# Designing a minibinder against a TetR family regulator

The target is a TetR family transcriptional regulator from Streptomycetaceae.

Target sequence: MRTRERVLQAAAGEIVRSGYHGTALVRVAARAHVTLGAVSFHFPTKQALVQEVYLDGVKRTSEAVEAEVGEDTEPLQGLANLTLRLASLLIDDDLTVLACSRLSRDDPTGHFAWRDTWRGHVARLADRACSSPGSTVNCSRKTLGFLVHCLLAGTEVWAVHADAERHAALSHLAAAWQQAMPGGRMDTEG

Starting binder sequence: MKKSERKVLLILAKAAIEIFKPVEDLFKNEKSSDSDDKTKKKLKEDYKKLLKIYDDVKNGNYDNLD

A model of the two together, with the target as the first chain:
């Protein structure tokens, strides 16, 4: 692995553990097993380093979201697929996306808008799920979108604080969506 | 509201509450830095709204949704 990539991975880990303000170049250097000078050569400032982690996380998230959205997919199944894909990125051993989500959560100014990569897609899928033929009342689309937000927000917090059990969040989400889907699920609800 | 839609909302709300369980411990931990206070406040507001939604769906109070 190249030194620059090792530094970026170490920075993601420090951001996940300590947030933006708790991240320091010297601790990134220690985690990456390089000198502070090697870090500073690639990234002269903490801001430059954090920005690169953020941009990488946004890129990875945007690409994954685009791969999951499809016009032929039933909207509720589409929400499930997107939710599970985002959760898988958040619990990945590569902490880049999780770091990106934490930067966005901790930023009151909106400089880190990671959730913009998926929030609109969730809203549109929830709207389509509620507007299907034989459709439901409009008030449930905002509730469905909010519940998906809560599932992801809970996964973010879980991934940060339940290190050894981080991957269990995905199993919980998969089971919930399987139970929620119409038809053929009665045996699994048991 | 259709029965299948009520089922979806109820199951997802219940799942979200279970995933949010670690958040309650974060609210009890007073050792957090000052920069974490705004994040904890937003998470706590979301959790309270989530509990309200669960209760409303469970009790058939659909007029309060959205």
């Amino acid at each position: 692995m190249r030194t620059r990539e090792r530094v970026l991975q170490a920075a993601a880990g420090e951001i996940v553990r300590s947030g933006y303000h708790g991240t320091a170049l010297v601790r990134v250097a220690a985690r990456a097993h390089v000198t502070l000078g090697a870090v500073s050569f690639h990234f002269p400032t903490k801001q430059a380093l954090v920005q690169e982690v953020y941009l990488d996380g946004v890129k990875r998230t945007s690409e994954a979201v685009e791969a999951e959205v499809g016009e032929d997919t039933e909207p509720l199944q589409g929400l499930a697929n997107l939710t599970l894909r985002l959760a898988s990125l958040l619990i990945d051993d590569d902490l880049t996306v999780l770091a990106c989500s934490r930067l966005s959560r901790d930023d009151p100014t909106g400089h880190f808008a990671w959730r913009d990569t998926w929030r609109g897609h969730v809203a549109r899928l929830a709207d389509r799920a509620c507007s299907s033929p034989g459709s439901t009342v409009n008030c449930s689309r905002k509730t469905l979108g909010f519940l998906v937000h809560c599932l992801l927000a809970g996964t973010e917090v879980w991934a940060v604080h339940a290190d050894a059990e981080r991957h269990a969040a995905l199993s919980h989400l998969a089971a919930a969506w399987q139970q929620a889907m119409p038809g053929g699920r009665m045996d699994t609800e048991g | 509201m259709k029965k299948s839609e009520r089922k979806v909302l109820l199951i997802l709300a219940k799942a979200a509450i279970e995933i949010f369980k670690p958040v309650e411990d974060l609210f009890k931990n007073e050792k957090s830095s000052d920069s974490d206070d705004k994040t904890k406040k937003k998470l706590k507001e979301d959790y309270k709204k989530l509990l309200k939604i669960y209760d409303d769906v469970k009790n058939g109070n659909y007029d309060n949704l959205d």

All structures and binding outcomes described here are computed predictions, not measurements.

## The two helices and the tail

Round 1 makes two replacements in the binder, I19L and D66I. I19, in helix 1, rests against target G154, W158 and L173, while D66, ending the tail, hydrogen-bonds to the backbone of target S140. The variant's predicted grip is tighter than before, and it becomes the parent sequence.

L19 keeps the old contacts and adds target L151, A169 and H172, and binder A15 and E18 also engage H172. I66 trades the hydrogen bond for contact with target K142, T143 and F146. Better nonpolar packing at either site could explain the gain.

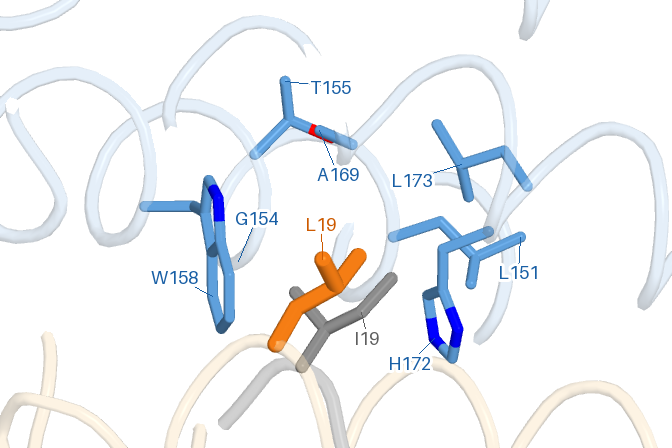
I19L, with the old side chain gray, the new one orange, and target residues including L151, G154, W158 and H172 blue. Only one of the repeated predictions is pictured each time, with dashes for its possible hydrogen bonds; the text goes by what most predictions agree on, which may be fewer bonds.

Round 2 tries T39V in helix 2, where the threonine lies against target R105. Introducing T39V leaves predicted affinity essentially unchanged, so the parent sequence stays. Valine touches target R105 and D106. The two side chains are similar in size, which suggests that the hydroxyl contributes little.

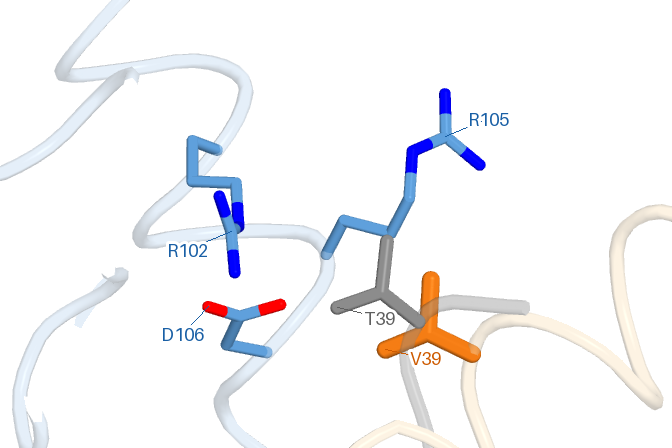
T39V beside target R102, R105 and D106.

Round 3 combines L9Q and L19A in helix 1. L9 contacts target T143, L144 and L147, and L19 fills the site around target G154. Against the parent sequence, the variant is predicted to bind more weakly, and it is dropped.

Q9 hydrogen-bonds to the backbone of target N138 and touches C139 and L147. A19 reaches only target G154, and binder A15 and E18 lose target H172. Giving up hydrophobic surface is the likely cost, although the loss cannot be divided between the replacements.

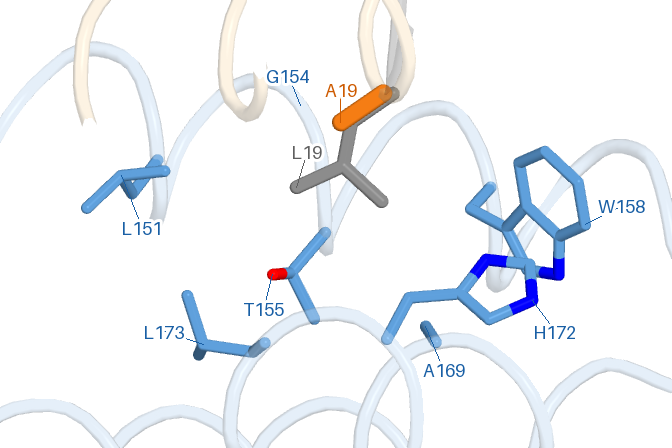
L19A among target L151, G154, W158, H172 and L173.

Round 4 reverses a charge in helix 2 with K49E, where the lysine leans on target F146. The modelled grip is no tighter or looser than before, and the replacement is not kept. Glutamate also meets F146, so the contact probably depends on the side chain's carbons more than its charge.

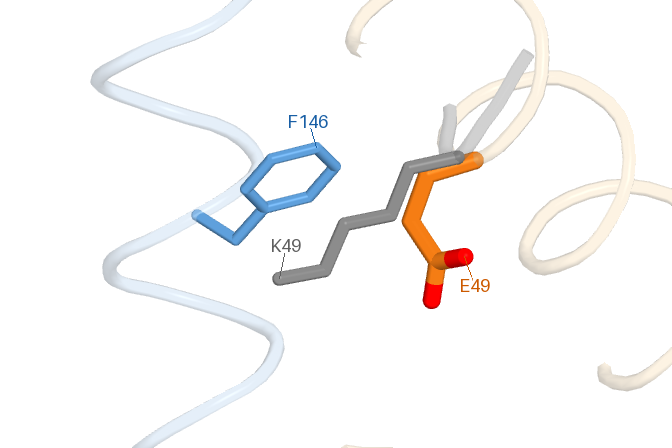
K49E next to target F146.

Round 5 pairs K49E with E5M in helix 1, where E5 only grazes target S135 and S140. Introducing both leaves computed affinity about where it was, and neither is retained. E49 stays on target F146, while M5 just brushes target A129, apparently burying too little surface to matter.

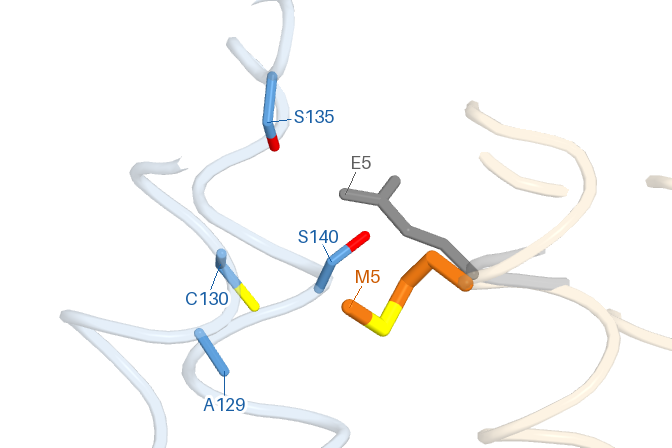
E5M near target A129, C130, S135 and S140.

## Along the target helix from T143 to A162

Round 6 makes P22Q in helix 1, where the proline contacts target V157, W158 and H161. Compared with the parent sequence, the variant is predicted to bind more tightly. P22Q is carried forward with I19L and D66I.

Q22 itself touches only target W158, but its neighbours shift. Binder V23 and L26 gain contact with W158, and L26 also reaches target A162. Meanwhile, binder L19 loses target L151 and W158, and binder A16 loses target C150. Proline cannot donate a helical backbone hydrogen bond, so removing it may let this stretch settle better against the target.

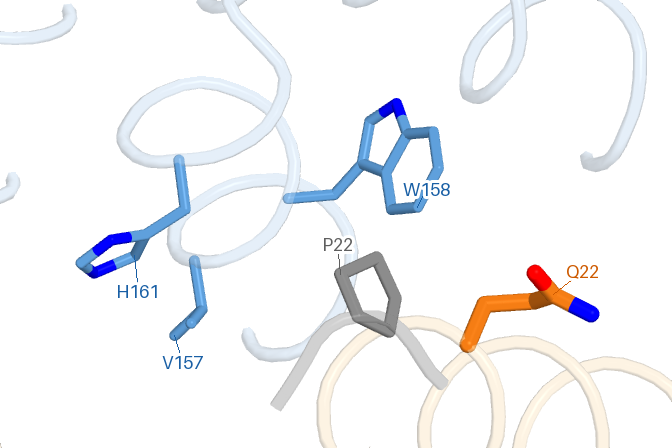
P22Q with target V157, W158 and H161.

Round 7 tests A13S, at a helix 1 alanine facing target L147. The expected grip is much as before, and alanine stays. Serine keeps the same contact, probably because it is small enough to fit the same space.

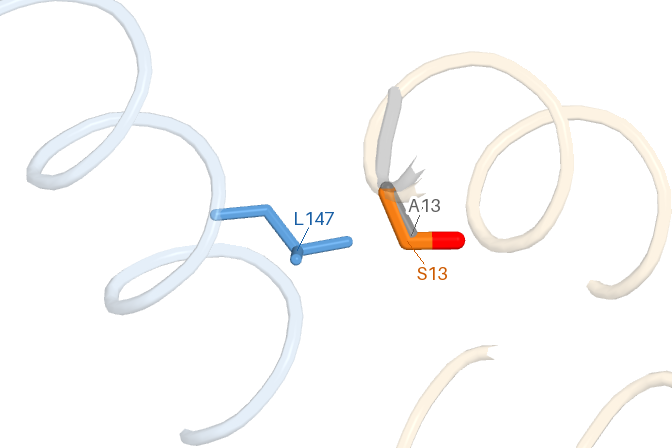
A13S facing target L147.

Round 8 joins V23A and I66N. V23, in helix 1, sits against target V157 and W158. I66 lies on target T143 and F146, with a hydrogen bond from its backbone to T143. Introducing the pair lowers predicted affinity, and both are discarded.

A23 retains target V157 but loses W158, and N66 has no lasting contact. In helix 2, binder T39, D46 and L50 lose target V157, C150 and F146, respectively. Both replacements remove hydrophobic bulk, so either could be responsible.

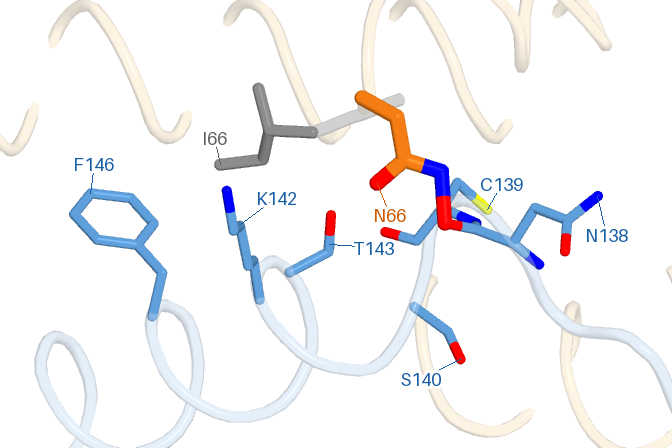
I66N near target S140, K142, T143 and F146.

Round 9 combines V23A with L19I, which restores the starting residue. In the current parent sequence, L19 touches target G154, and V23 touches target V157 and W158. The variant is predicted to be the weaker binder of the two and is set aside.

I19 reaches target G154, W158 and L173, yet the backbone hydrogen bond from binder A15 to target H172 disappears, and A23 again lacks W158. Wider contact at one position evidently does not guarantee a better interface overall.

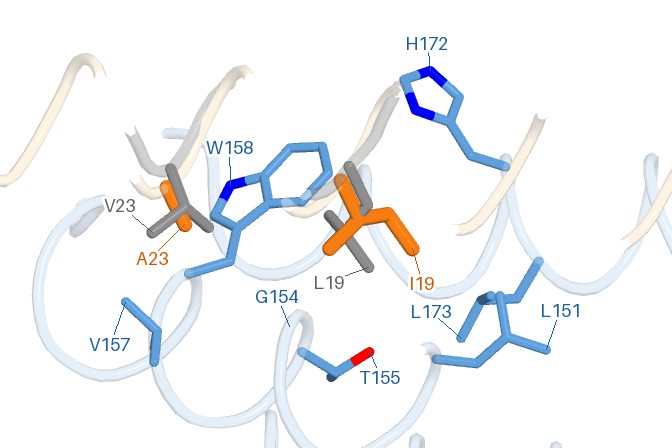
L19I and V23A with target G154, V157, W158, H172 and L173.

## Around target H172, F146 and A180

Round 10 makes E5M and E18D in helix 1. E5 now skims target C130 and S135, while E18 rests on target H172. The computed grip is neither tighter nor looser, so the parent sequence stands. M5 settles against target C139, and the shorter D18 scarcely reaches H172. Either both changes matter little or their effects cancel.

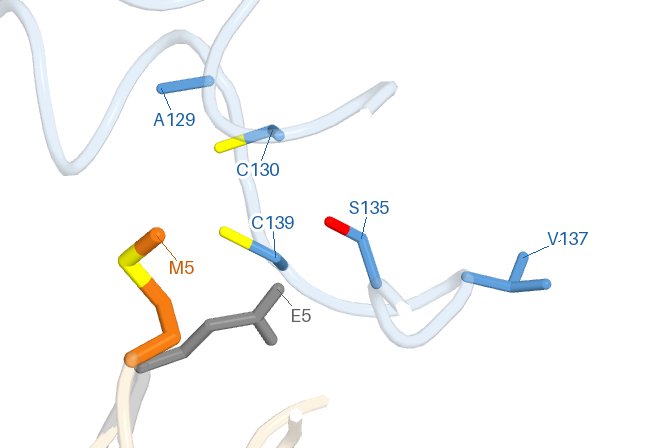
E5M near target C130, S135, V137 and C139.

Round 11 places D46Y in helix 2, where the aspartate adjoins target F146 and C150. Introducing tyrosine leaves predicted affinity about the same, and it is not adopted. Y46 keeps those contacts and also touches and hydrogen-bonds to target H149. However, binder D36 loses its salt bridge to target R102, and binder T39 leaves target R105, which may offset the local gain.

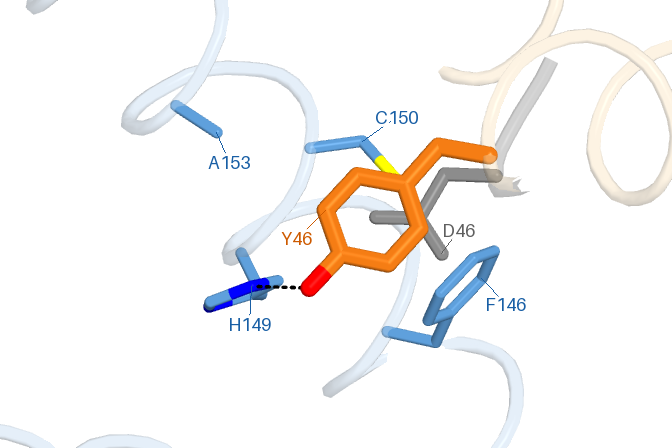
D46Y with target F146, H149, C150 and A153.

Round 12 takes E18D alone, shortening the side chain that rests on target H172. Variant and parent sequence are predicted to bind about equally, and E18 stays. D18 makes no persistent contact, which suggests that the glutamate's contact with H172 is dispensable.

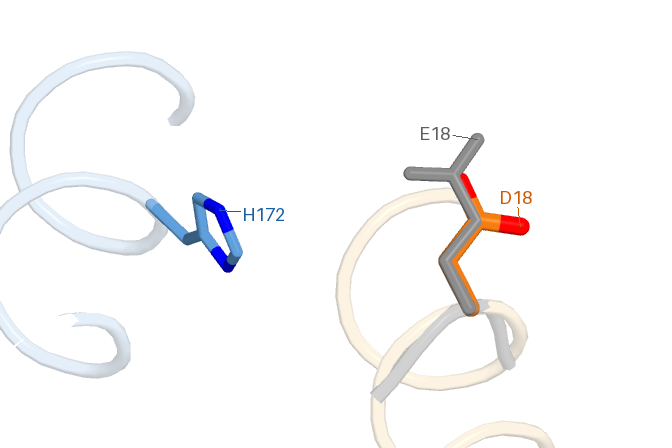
E18D beside target H172.

Round 13 combines I11V with D46Y. I11, in helix 1, meets target A176, Q179 and A180, and D46 meets target F146 and C150. The modelled grip is about as firm as before, and neither replacement is kept.

V11 preserves its contacts and adds target M186. Y46 again bonds to target H149, and the salt bridge from binder D36 to target R102 is again lost. Since D46Y alone is neutral, position 11 appears to tolerate the smaller side chain.

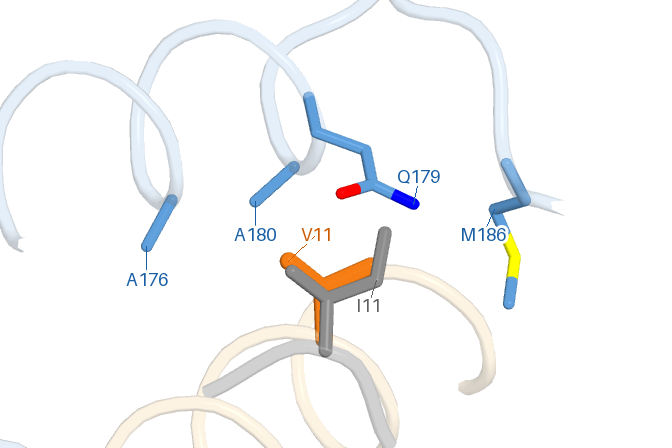
I11V with target A176, Q179, A180 and M186.

## The hydrophobic face and its surroundings

Round 14 isolates V23A, trimming the side chain that touches target V157 and W158. Introducing it decreases predicted affinity, so valine stays.

A23 holds only target V157. Binder L26 also loses target W158, while binder T39 and D46 lose target V157 and C150. New contacts at binder A16 and L19 do not compensate. Valine seems to support the seating of both helices, and its removal could suffice to explain rounds 8 and 9, leaving the separate effects of I66N and L19I uncertain.

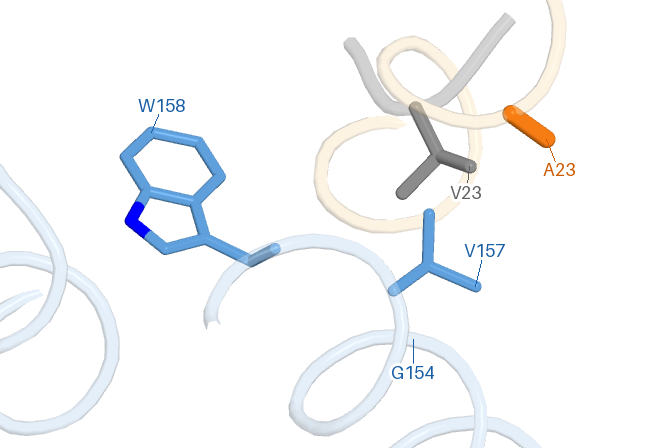
V23A with target G154, V157 and W158.

Round 15 tries K58E, at a helix 2 lysine with no stable contact to the target. The variant and the parent sequence are expected to bind alike, and lysine is retained. Glutamate finds no partner either, so the charge is probably too far away to matter.

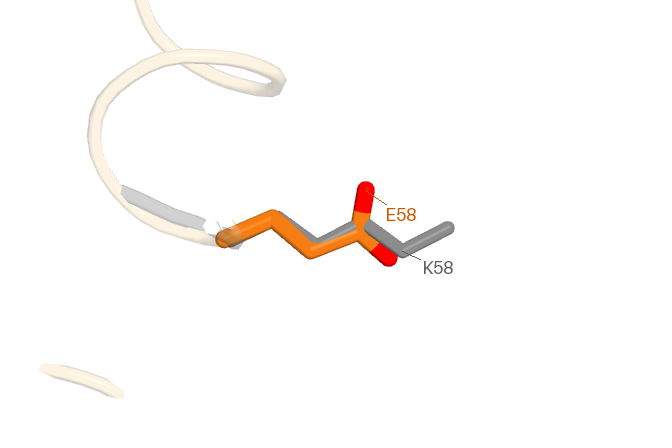
K58E, with no target residue close enough to be drawn.

Round 16 makes F27N in helix 1 and I53F in helix 2. F27 covers target V157 and H161, and I53 nestles against target T143, F146 and L147. The predicted grip is looser than before, and the variant is dropped.

N27 no longer holds the target, while F53 keeps the isoleucine's partners. Binder L9, A13 and L26 lose target L144, L147 and A162, respectively. The cause may be the missing ring at position 27, crowding at position 53, or both.

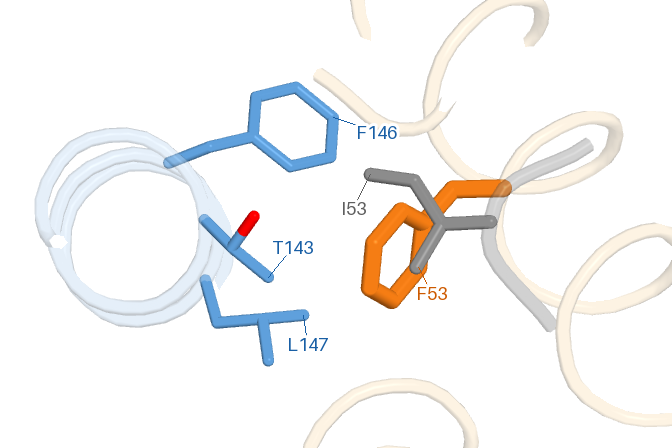
I53F against target T143, F146 and L147.

Round 17 pairs I11R with K49M. I11 lies along target A176, Q179 and A180, and K49 along target F146. Introducing them makes no clear difference to computed affinity, and the parent sequence is unchanged. R11 loses target A176 but keeps Q179 and A180, and M49 stays on F146. The carbon chains of the new residues probably supply similar packing.

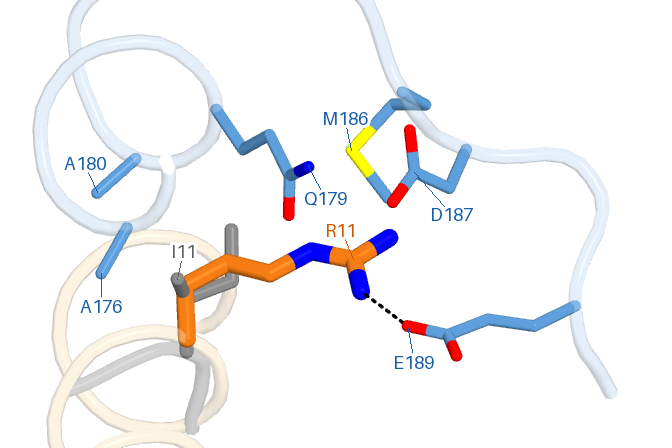
I11R near target A176, Q179, A180, D187 and E189.

Round 18 makes L19N and K49Q, at residues touching target G154 and F146, respectively. Next to the parent sequence, the variant is predicted to bind more weakly, and it is not kept.

N19 still touches target G154 and hydrogen-bonds to the backbone of L151, while Q49 keeps target F146. Binder A15 loses its bond to target H172, and binder I53 loses target L147. Because position 49 tolerates glutamate and methionine, the likelier cause is polar asparagine in a largely nonpolar site.

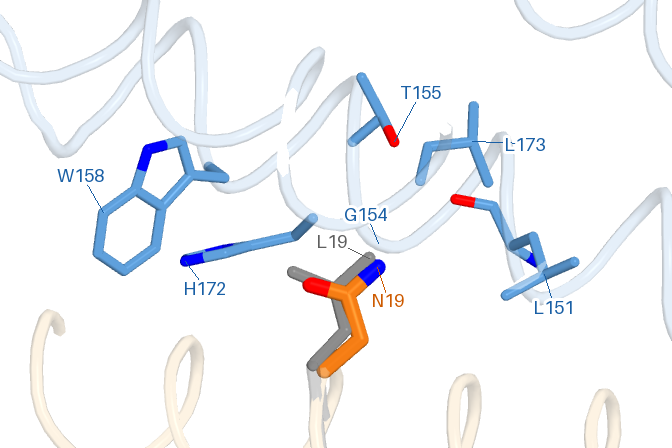
L19N among target L151, G154, W158, H172 and L173.

## What the target wants from a binder

The best design is the parent sequence from round 6, carrying I19L, P22Q and D66I. It is predicted to bind far better than the starting design, and its interface is modelled with confidence.

Final sequence: MKKSERKVLLILAKAAIELFKQVEDLFKNEKSSDSDDKTKKKLKEDYKKLLKIYDDVKNGNYDNLI

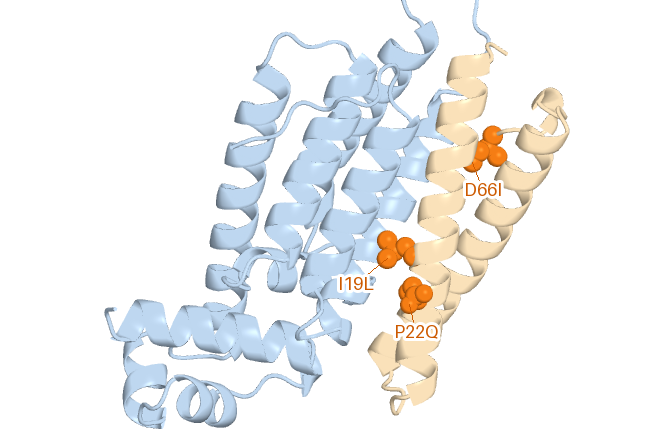
The final complex, with the target pale blue, the binder pale orange, and side chains that differ from the start as orange spheres.

The predictions favor a continuous hydrophobic face on binder helix 1. Binder L9 and L12 meet target L147, binder L19 and F20 cover target G154, and binder V23, L26 and F27 engage the patch formed by target V157, W158 and H161. The clearest preferences, each tested alone, are valine over alanine at binder position 23 and glutamine over proline at 22. Leucine at 19 and isoleucine at 66 are favored as a pair, with I66 joining binder L50 and I53 around target F146.

The predictions argue against shrinking V23. Less directly, because these changes come in pairs, they disfavor small or polar residues at binder position 19, polar ones at 9 and 27, and an aromatic ring at 53. A new hydrogen bond does not rescue either variant that swaps a leucine for an amide. Binder positions 5, 11, 13, 18, 39, 46, 49 and 58 accept the replacements tried, with no predicted gain in binding.